Mutating a nanobody against a DUF4468 domain-containing protein

The target, a DUF4468 domain-containing protein from Bacteroidales: MKKRTINFMLLTITSLLCAVSSLSAQSRISSEYLKGAVPMEEGEIVFRKSFNAPGMSRDSLMSLTREWINGRENQEENRSCRVLIFDEEKGSIVAGCSEKLVFRSSMFLLDQSDINYNIHAICTPESVNMTIIRIRYKYDNERYTAEEIIADEVSLRKNQTEISRSSQKWRIKTIDFVKDLFNDYHIFLSDKK

The starting binder, a nanobody of 125 residues: QVQLVESGGGSVQAGGSLRLSCAASGNILSFAMVGWFRQGPGKEREGVASIITGDGITYYTDSVKGRFTISQDNAKNTIYLQMNSLKPEDTAMYFCAGMSRDPDGRVTIDGFDYWGRGTQVTVSS

A model of the two together, with the target as the first chain:
């Protein structure tokens, strides 16, 4: 029986790994990282979320979303994010972003990847539909697509209850990264009312 | 090329305090992580504390937890090690070291490529 105390926080994962001798029971990956957590559309990974913005016009949302994208730039965290397309006619914004995906850190260890992705936002009156697409990594001087590593068919065991060991850090941390990204946008919109 | 220069070492009685400084000749944020290391008489070099420069997360070896604090001052381009409740066994040459910014992959102690010359700390009983 696997240990049931699986936690998606980096520190908790690090503590579990360091305490190998105390692992007399199994650990289980939370269902939030299993089947359905990495959506596929036409062979590509697409994370999608809609945001309600009552009282905000489409043009306001376009301007605010551009402001949010530009505000993500942060040299201290090695984050770049810039608008590639601003289509006022279609209400559509495309951004290209690059930052670090940290798998683990300790006193003398840093395990991280470059993560590159696109944000596609479609603004309509009182609503934004945001997708995160074209997720790519650079790790140990090699480049990978998210489809190669974290898609269900390459990362989940047949019973859909576990993540393969080679994909585990990639899948968990990418899902958490996207959740944090969407939450950051939600907070930003909430602060602009 | 960024250089690291330690200062603040000296002699102090047991129970005393010292603050070490690690000043960077360039931008301290050019490192992903900065650490303090020490080497006592007849001992191998050991890590003491480290900080991830971007987010400020800190780590400590067990023997110094609660007594030493690592901190970062970006305006002064400096990493500090506040050492309180000093013990004779803390006597060592203290080194500041930096891990290159933008590592990809898994980088360990060998990734600390930039080292200061060290500053001596002597704690008398």
């Amino acid at each position: 029986m696997k240990k049931r105390t699986i936690n998606f926080m980096l520190l908790t994962i690090t503590s579990l790994l360091c305490a190998v001798s105390s692992l007399s029971a199994q650990s289980r990956i939370s269902s939030e990282y299993l089947k359905g957590a990495v959506p596929m559309e036409e062979g590509e990974i697409v994370f999608r979320k809609s945001f309600n913005a009552p009282g905000m016009s489409r043009d306001s949302l376009m301007s605010l979303t551009r402001e949010w994208i530009n505000g993500r730039e942060n040299q201290e965290e090695n984050r770049s994010c810039r608008v590639l397309i601003f289509d006022e006619e279609k209400g559509s914004i495309v951004a290209g972003c690059s930052e670090k995906l940290v798998f683990r850190s300790s006193m003398f260890l840093l395990d991280q990847s470059d993560i590159n992705y696109n944000i596609h936002a479609i603004c309509t009156p009182e609503s934004v539909n945001m997708t995160i697409i074209r997720i790519r990594y650079k790790y140990d001087n090699e480049r990978y697509t998210a489809e190669e590593i974290i898609a269900d068919e390459v990362s989940l065991r047949k019973n859909q209850t576990e993540i393969s060991r080679s994909s585990q850090k990639w899948r968990i941390k990418t899902i958490d990264f996207v959740k944090d990204l969407f939450n950051d946008y939600h907070i930003f919109l909430s602060d602009k009312k | 090329q960024v250089q690291l220069v330690e200062s603040g070492g000296g002699s102090v009685q047991a129970g005393g305090s010292l603050r070490l400084s690690c000043a960077a000749s360039g931008n301290i944020l050019s490192f992903a992580m900065v650490g303090w290391f020490r080497q006592g008489p007849g001992k191998e070099r050991e890590g003491v504390a480290s900080i991830i420069t971007g987010d400020g997360i800190t780590y400590y070896t067990d023997s110094v937890k609660g007594r030493f604090t690592i901190s970062q001052d970006n305006a002064k381009n400096t990493i500090y090690l506040q050492m309180n409740s000093l013990k004779p066994e803390d006597t060592a040459m203290y080194f500041c070291a930096g891990m290159s910014r933008d590592p990809d992959g898994r980088v360990t102690i060998d990734g600390f490529d930039y080292w200061g010359r060290g500053t001596q700390v002597t704690v008398s009983s």

The site centers on the target's strand residues Arg104 to Ser106 and Leu109 to Asp114, with Met107 and Phe108 in the loop between them. Nearby are target Lys100, Gln75 to Asn78, and Lys138 to Asn141. Numbering is sequential along each chain, rather than by an antibody scheme. All structures and binding outcomes here are predicted, not measured. Each round mutates the parent sequence, the best binder so far, and is judged against it.

1. Ser50Tyr in CDR2, with Gly105Ala in CDR3, gives a much poorer predicted binder. In the parent sequence, Ser50 packs against target Met107 and hydrogen-bonds to its backbone, while Gly105 forms a backbone hydrogen bond with target Gln112. The variant cannot be placed reliably. Both mutations add bulk, so crowding at either position is plausible.

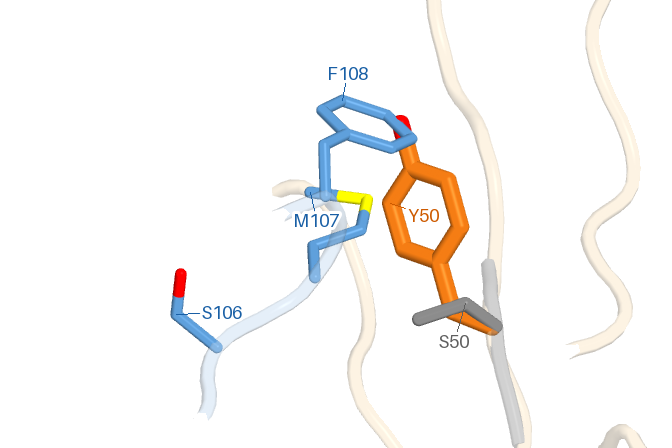
Ser50Tyr overlaid on the parent pose near target Ser106, Met107 and Phe108, with the old side chain gray, the new one orange and the target blue. The close-ups each come from a single predicted structure, whose polar contacts are dashed; the text goes by what most predictions agree on, which may be fewer bonds.

2. Ile52Ala in CDR2, with Asp104Glu in CDR3, ranks far worse. Ile52 only grazes target Ser105. Asp104 rests on target Tyr139 and hydrogen-bonds to the backbone of Asn141, but lies near the like-charged Asp140. Glutamate keeps that charge and adds length, while alanine removes hydrophobic surface. With no dependable model of the complex, the cause stays open.

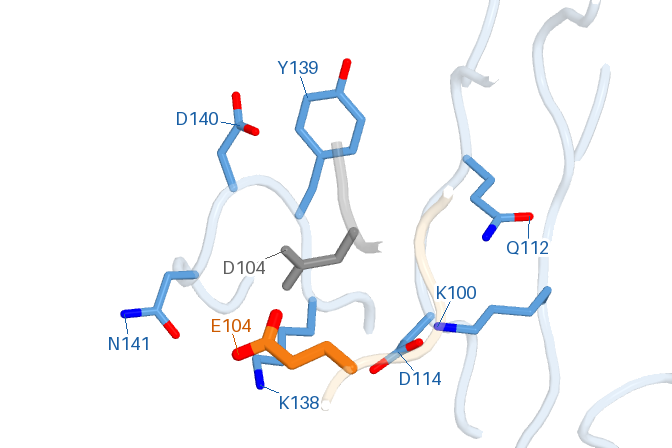
Asp104Glu overlaid on the parent pose near target Tyr139, Asp140 and Asn141.

3. For Tyr59Thr in CDR2 with Gly105Asn, the predicted effect is strongly negative. Tyr59 lies across target Ser105, Ser106 and Met107, hydrogen-bonding to both the side chain and backbone of Ser105. Threonine is probably too short to do this, and asparagine may disturb a loop shape that glycine allows. No convincing binding mode emerges.

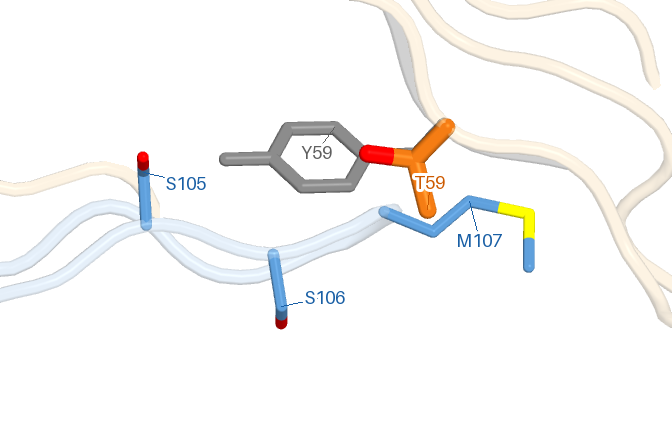
Tyr59Thr overlaid on the parent pose beside target Ser105, Ser106 and Met107.

4. Tyr59Asp with Asp104Gln also ranks far worse, and the binder's placement is again uncertain. Glutamine removes the charge near target Asp140, but aspartate gives up the ring that covers target Ser105 to Met107. The lost tyrosine is a likely cause, although neither mutation is tested alone.

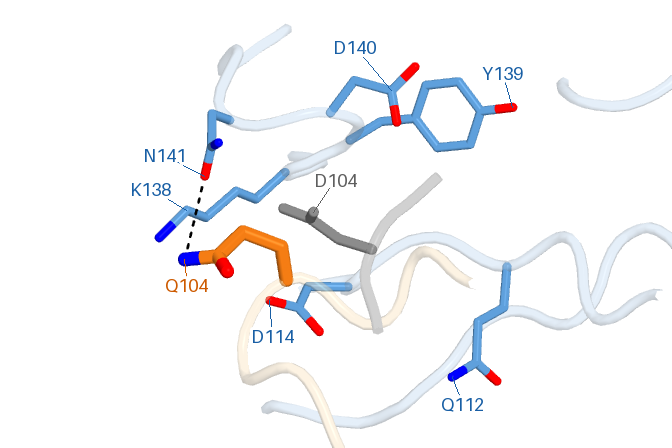
Asp104Gln near target Tyr139, Asp140 and Asn141.

5. Asp104Thr with Val107Leu, both in CDR3, gives a better predicted binder. Thr104 exchanges the contacts with target Tyr139 and Asn141 for packing on Ser113 and Asp114 and a hydrogen bond to the Asp140 backbone. Leu107 keeps valine's backbone bond to target Leu110 and now packs against it too, while binder Asp102 stops packing on target Lys100. Relief of charge repulsion and added hydrophobic contact may both help. This variant becomes the parent sequence.

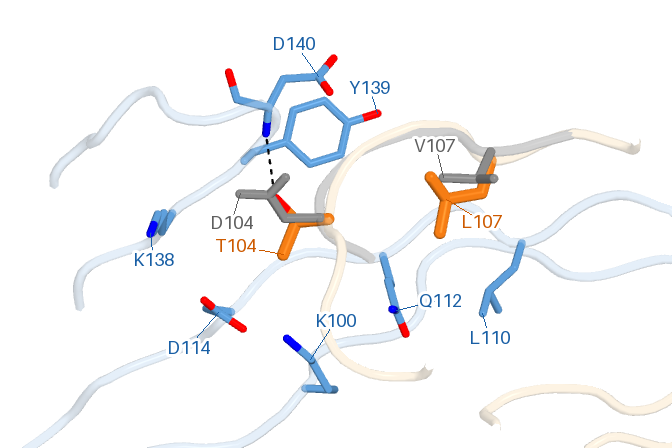
Asp104Thr and Val107Leu with target Leu110, Asp114 and Asp140.

6. Pro103Leu in CDR3 ranks better and is carried forward. Both residues hydrogen-bond through their backbone to target Gln112, so the contacts do not explain the gain. Removing proline's constraint may let the loop settle more comfortably.

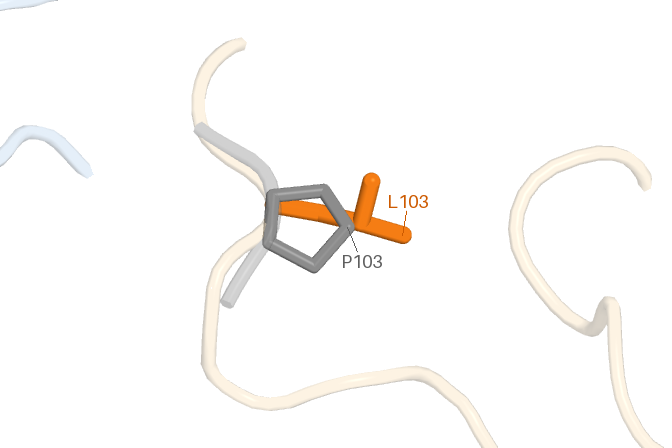
Pro103Leu, with no target residue close enough to be drawn.

7. Leu29Tyr in CDR1, with Ile52Leu, ranks about the same. Packing at position 29 moves from target Glu77 to Glu76. Leu52 rests against target Ser105, whereas isoleucine only brushes Ser105 and Leu110. These small rearrangements bring no predicted advantage, and the parent sequence stays.

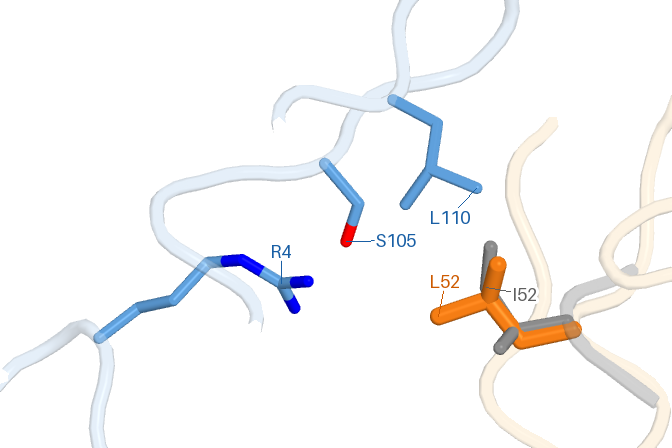
Ile52Leu with target Ser105 and Leu110.

8. The predicted effect of Leu29Tyr with Ile57Lys, in CDR2, is neutral. Tyr29 again lies on target Glu76. Ile57 has no lasting contact, and lysine only just reaches target Ser105. Binder Arg101 gains a hydrogen bond to the backbone of target Gln75, but the variant is not kept.

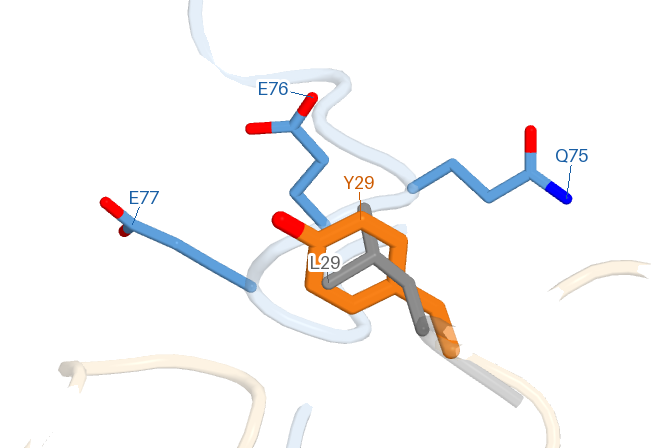
Leu29Tyr beside target Gln75, Glu76 and Glu77.

9. Ile57Lys alone leaves the ranking essentially unchanged and is set aside. The glancing contact with target Ser105 and the bond from binder Arg101 to target Gln75 both recur, so neither requires Tyr29. Position 57 appears peripheral enough to accept a charge.

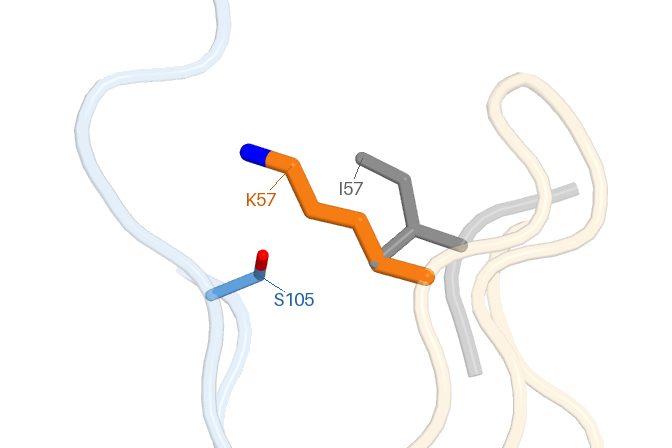
Ile57Lys near target Ser105.

10. Arg101Glu in CDR3 gives a far poorer predicted binder, with no trustworthy docked structure. In the parent sequence, Arg101 hydrogen-bonds through its backbone to target Lys100. Glutamate could in principle do the same, which points to the side chain. The reversed charge may be repelled by the target's acidic loop at Glu76 and Glu77.

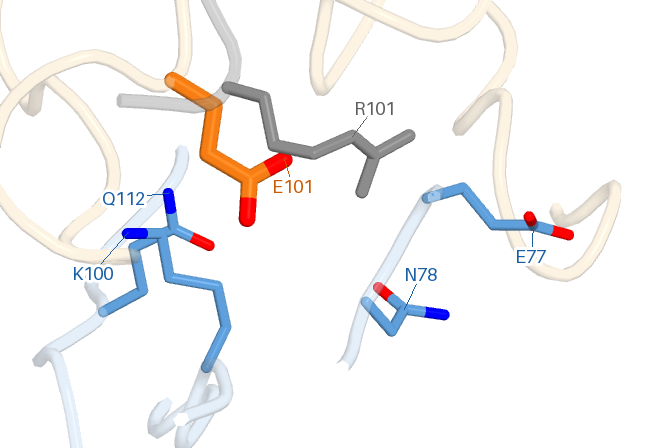
Arg101Glu overlaid on the parent pose near target Glu77, Asn78 and Lys100.

11. Arg106Asn with Leu107Pro, both in CDR3, ranks far worse. Arg106 packs on target Asp111 and makes a backbone bond to Tyr139, although it lies near the like-charged Arg104. Asn106 bonds instead to the backbone of target Lys138. Pro107 packs on target Leu110 and Gln112 but loses the backbone bond to Leu110. The binder shifts, and its Met99, Leu103 and Thr104 let go of target Leu110, Gln112 and Ser113, respectively. Proline has no amide hydrogen and probably breaks the backbone pairing, though Asn106 may share the blame.

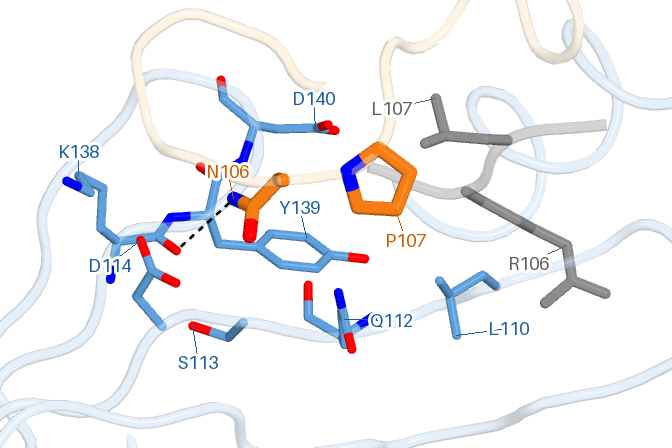
Arg106Asn and Leu107Pro, with the old binder overlaid on the new pose, near target Leu110, Gln112 and Lys138.

12. For Ile57Lys with Gly111Ser, in CDR3, the predicted effect is positive, and this becomes the parent sequence. Lys57 again grazes target Ser105, and position 111 has no persistent contact before or after. However, binder Leu107 regains packing on target Leu110, and binder Ile109 regains a backbone bond with target Phe108. Since Ile57Lys alone is neutral, the gain seems to need Ser111, alone or together with the lysine. Serine may steady the loop by being less flexible than glycine.

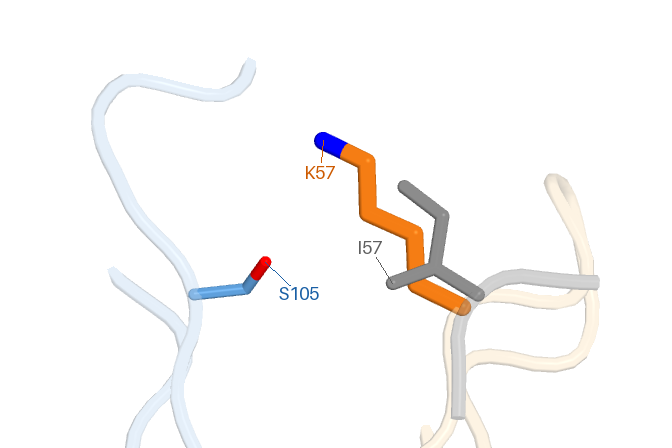
Ile57Lys alongside target Ser105.

13. Leu29Tyr with Ile52Leu ranks level with the new parent sequence and is not adopted. Tyrosine packs on target Glu76 as leucine does. Leu52 keeps isoleucine's contact with target Ser105 and adds Leu110. As in round 7, these positions appear tolerant of such exchanges.

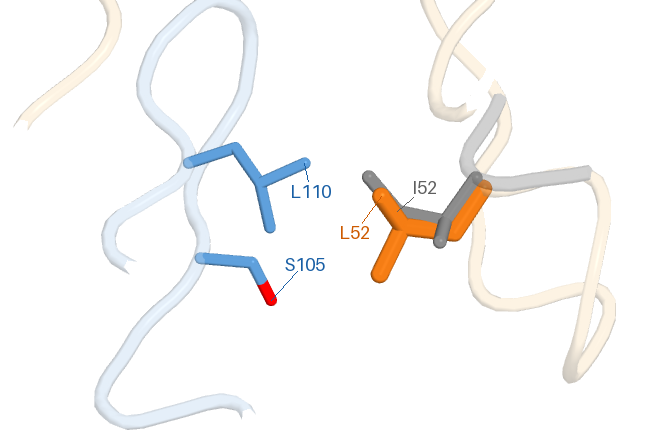
Ile52Leu next to target Ser105 and Leu110.

14. Leu107Ile gives a much poorer predicted binder. Isoleucine retains both the backbone bond and the packing with target Leu110. Binder Arg101 and Asp102 even gain salt bridges to target Asp140 and Lys138, and binder Thr104 packs on target Asp114. But binder Met33 loses contact with target Met107 and Phe108, and binder Ser50 loses its bond to the Met107 backbone. Isoleucine's shape may pull the binder off this hydrophobic loop. Branching near the backbone is unlikely to be the whole reason, since the starting valine shares it.

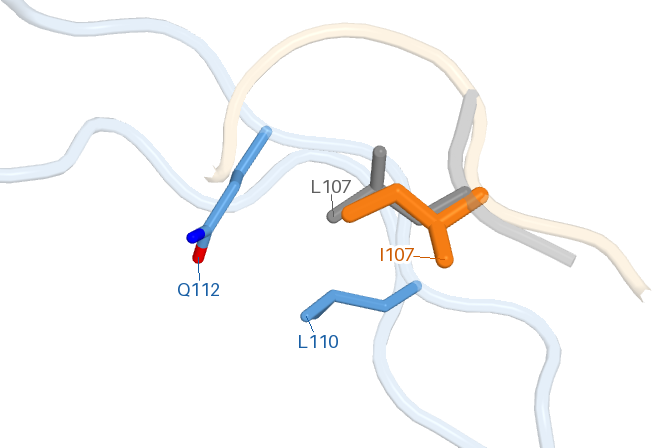
Leu107Ile with target Leu110 and Gln112.

15. Leu29Tyr alone ranks about the same and is not kept. Tyrosine adds a hydrogen bond to the existing packing on target Glu76, while binder Met33 loses its packing on target Met107 and binder Ser50 its bond there. The changes may offset one another. These losses also occur in round 14, so by themselves they are unlikely to explain that large drop.

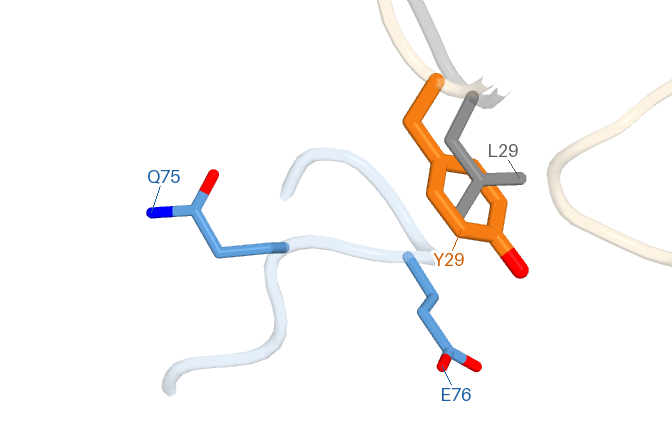
Leu29Tyr with target Gln75 and Glu76.

16. Asp113Val in CDR3 has a neutral predicted effect, so the parent sequence stands. Neither residue holds a contact with the target, which probably explains why the charge is dispensable. Binder Thr104 gains packing on target Asp114 without evident benefit.

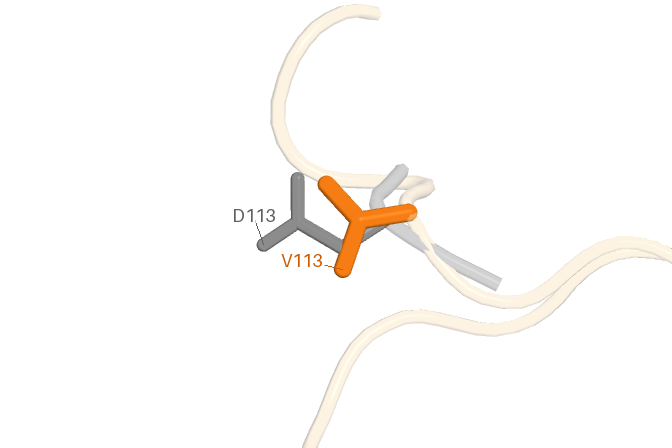
Asp113Val, with no target residue near enough to be shown.

17. Gly54Ser in CDR2 ranks no better and no worse, and is not carried forward. Glycine skims target Glu76, serine skims Glu76 and Glu77, and binder Ile52 loses its packing on target Ser105. The edge of the interface seems to have room for a small side chain here.

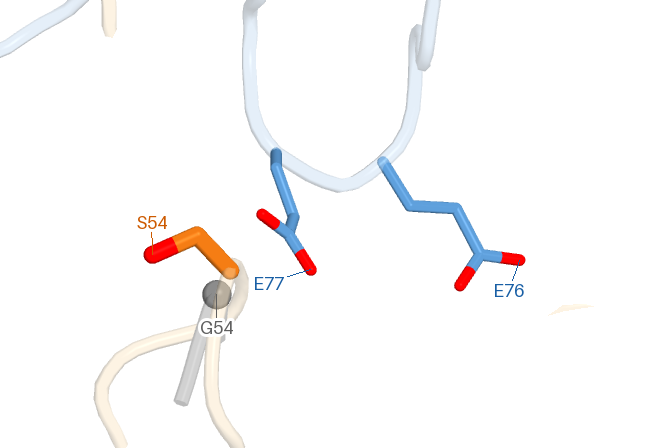
Gly54Ser near target Glu76 and Glu77.

The best design is that of round 12, carrying Ile57Lys, Pro103Leu, Asp104Thr, Val107Leu and Gly111Ser. It ranks far better than the start, and its interface is predicted with confidence.

The final sequence: QVQLVESGGGSVQAGGSLRLSCAASGNILSFAMVGWFRQGPGKEREGVASIITGDGKTYYTDSVKGRFTISQDNAKNTIYLQMNSLKPEDTAMYFCAGMSRDLTGRLTIDSFDYWGRGTQVTVSS

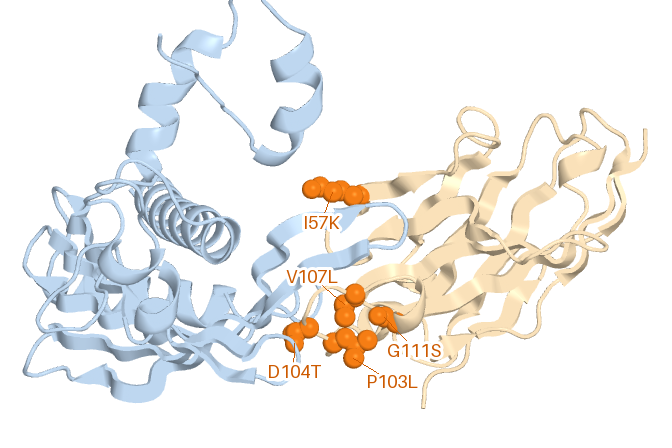
The final complex, with the target pale blue, the binder pale orange and the side chains that differ from the start as orange spheres.

Against this target, the predictions favor a CDR3 that pairs backbone to backbone with the exposed strand: binder Gly105, Leu107 and Ile109 meet target Gln112, Leu110 and Phe108. Hydrophobic side chains support this pairing, with binder Leu107 and Met99 on target Leu110, and binder Met33, Phe37 and Phe112 around target Phe108. In CDR2, a small Ser50 and an aromatic, hydrogen-bonding Tyr59 engage target Ser105 to Met107. The favored CDR3 also has arginine at 101, leucine at 103, a small neutral threonine at 104 beside target Asp140, and serine at 111.

The clearest things to avoid are glutamate at binder position 101 and isoleucine at 107. Proline at 107, and replacement of Ser50, Tyr59 or Gly105, also look risky, though that evidence comes only from paired mutations. The exchanges tried at binder positions 29, 54, 57 and 113, and leucine at 52, do little for predicted binding.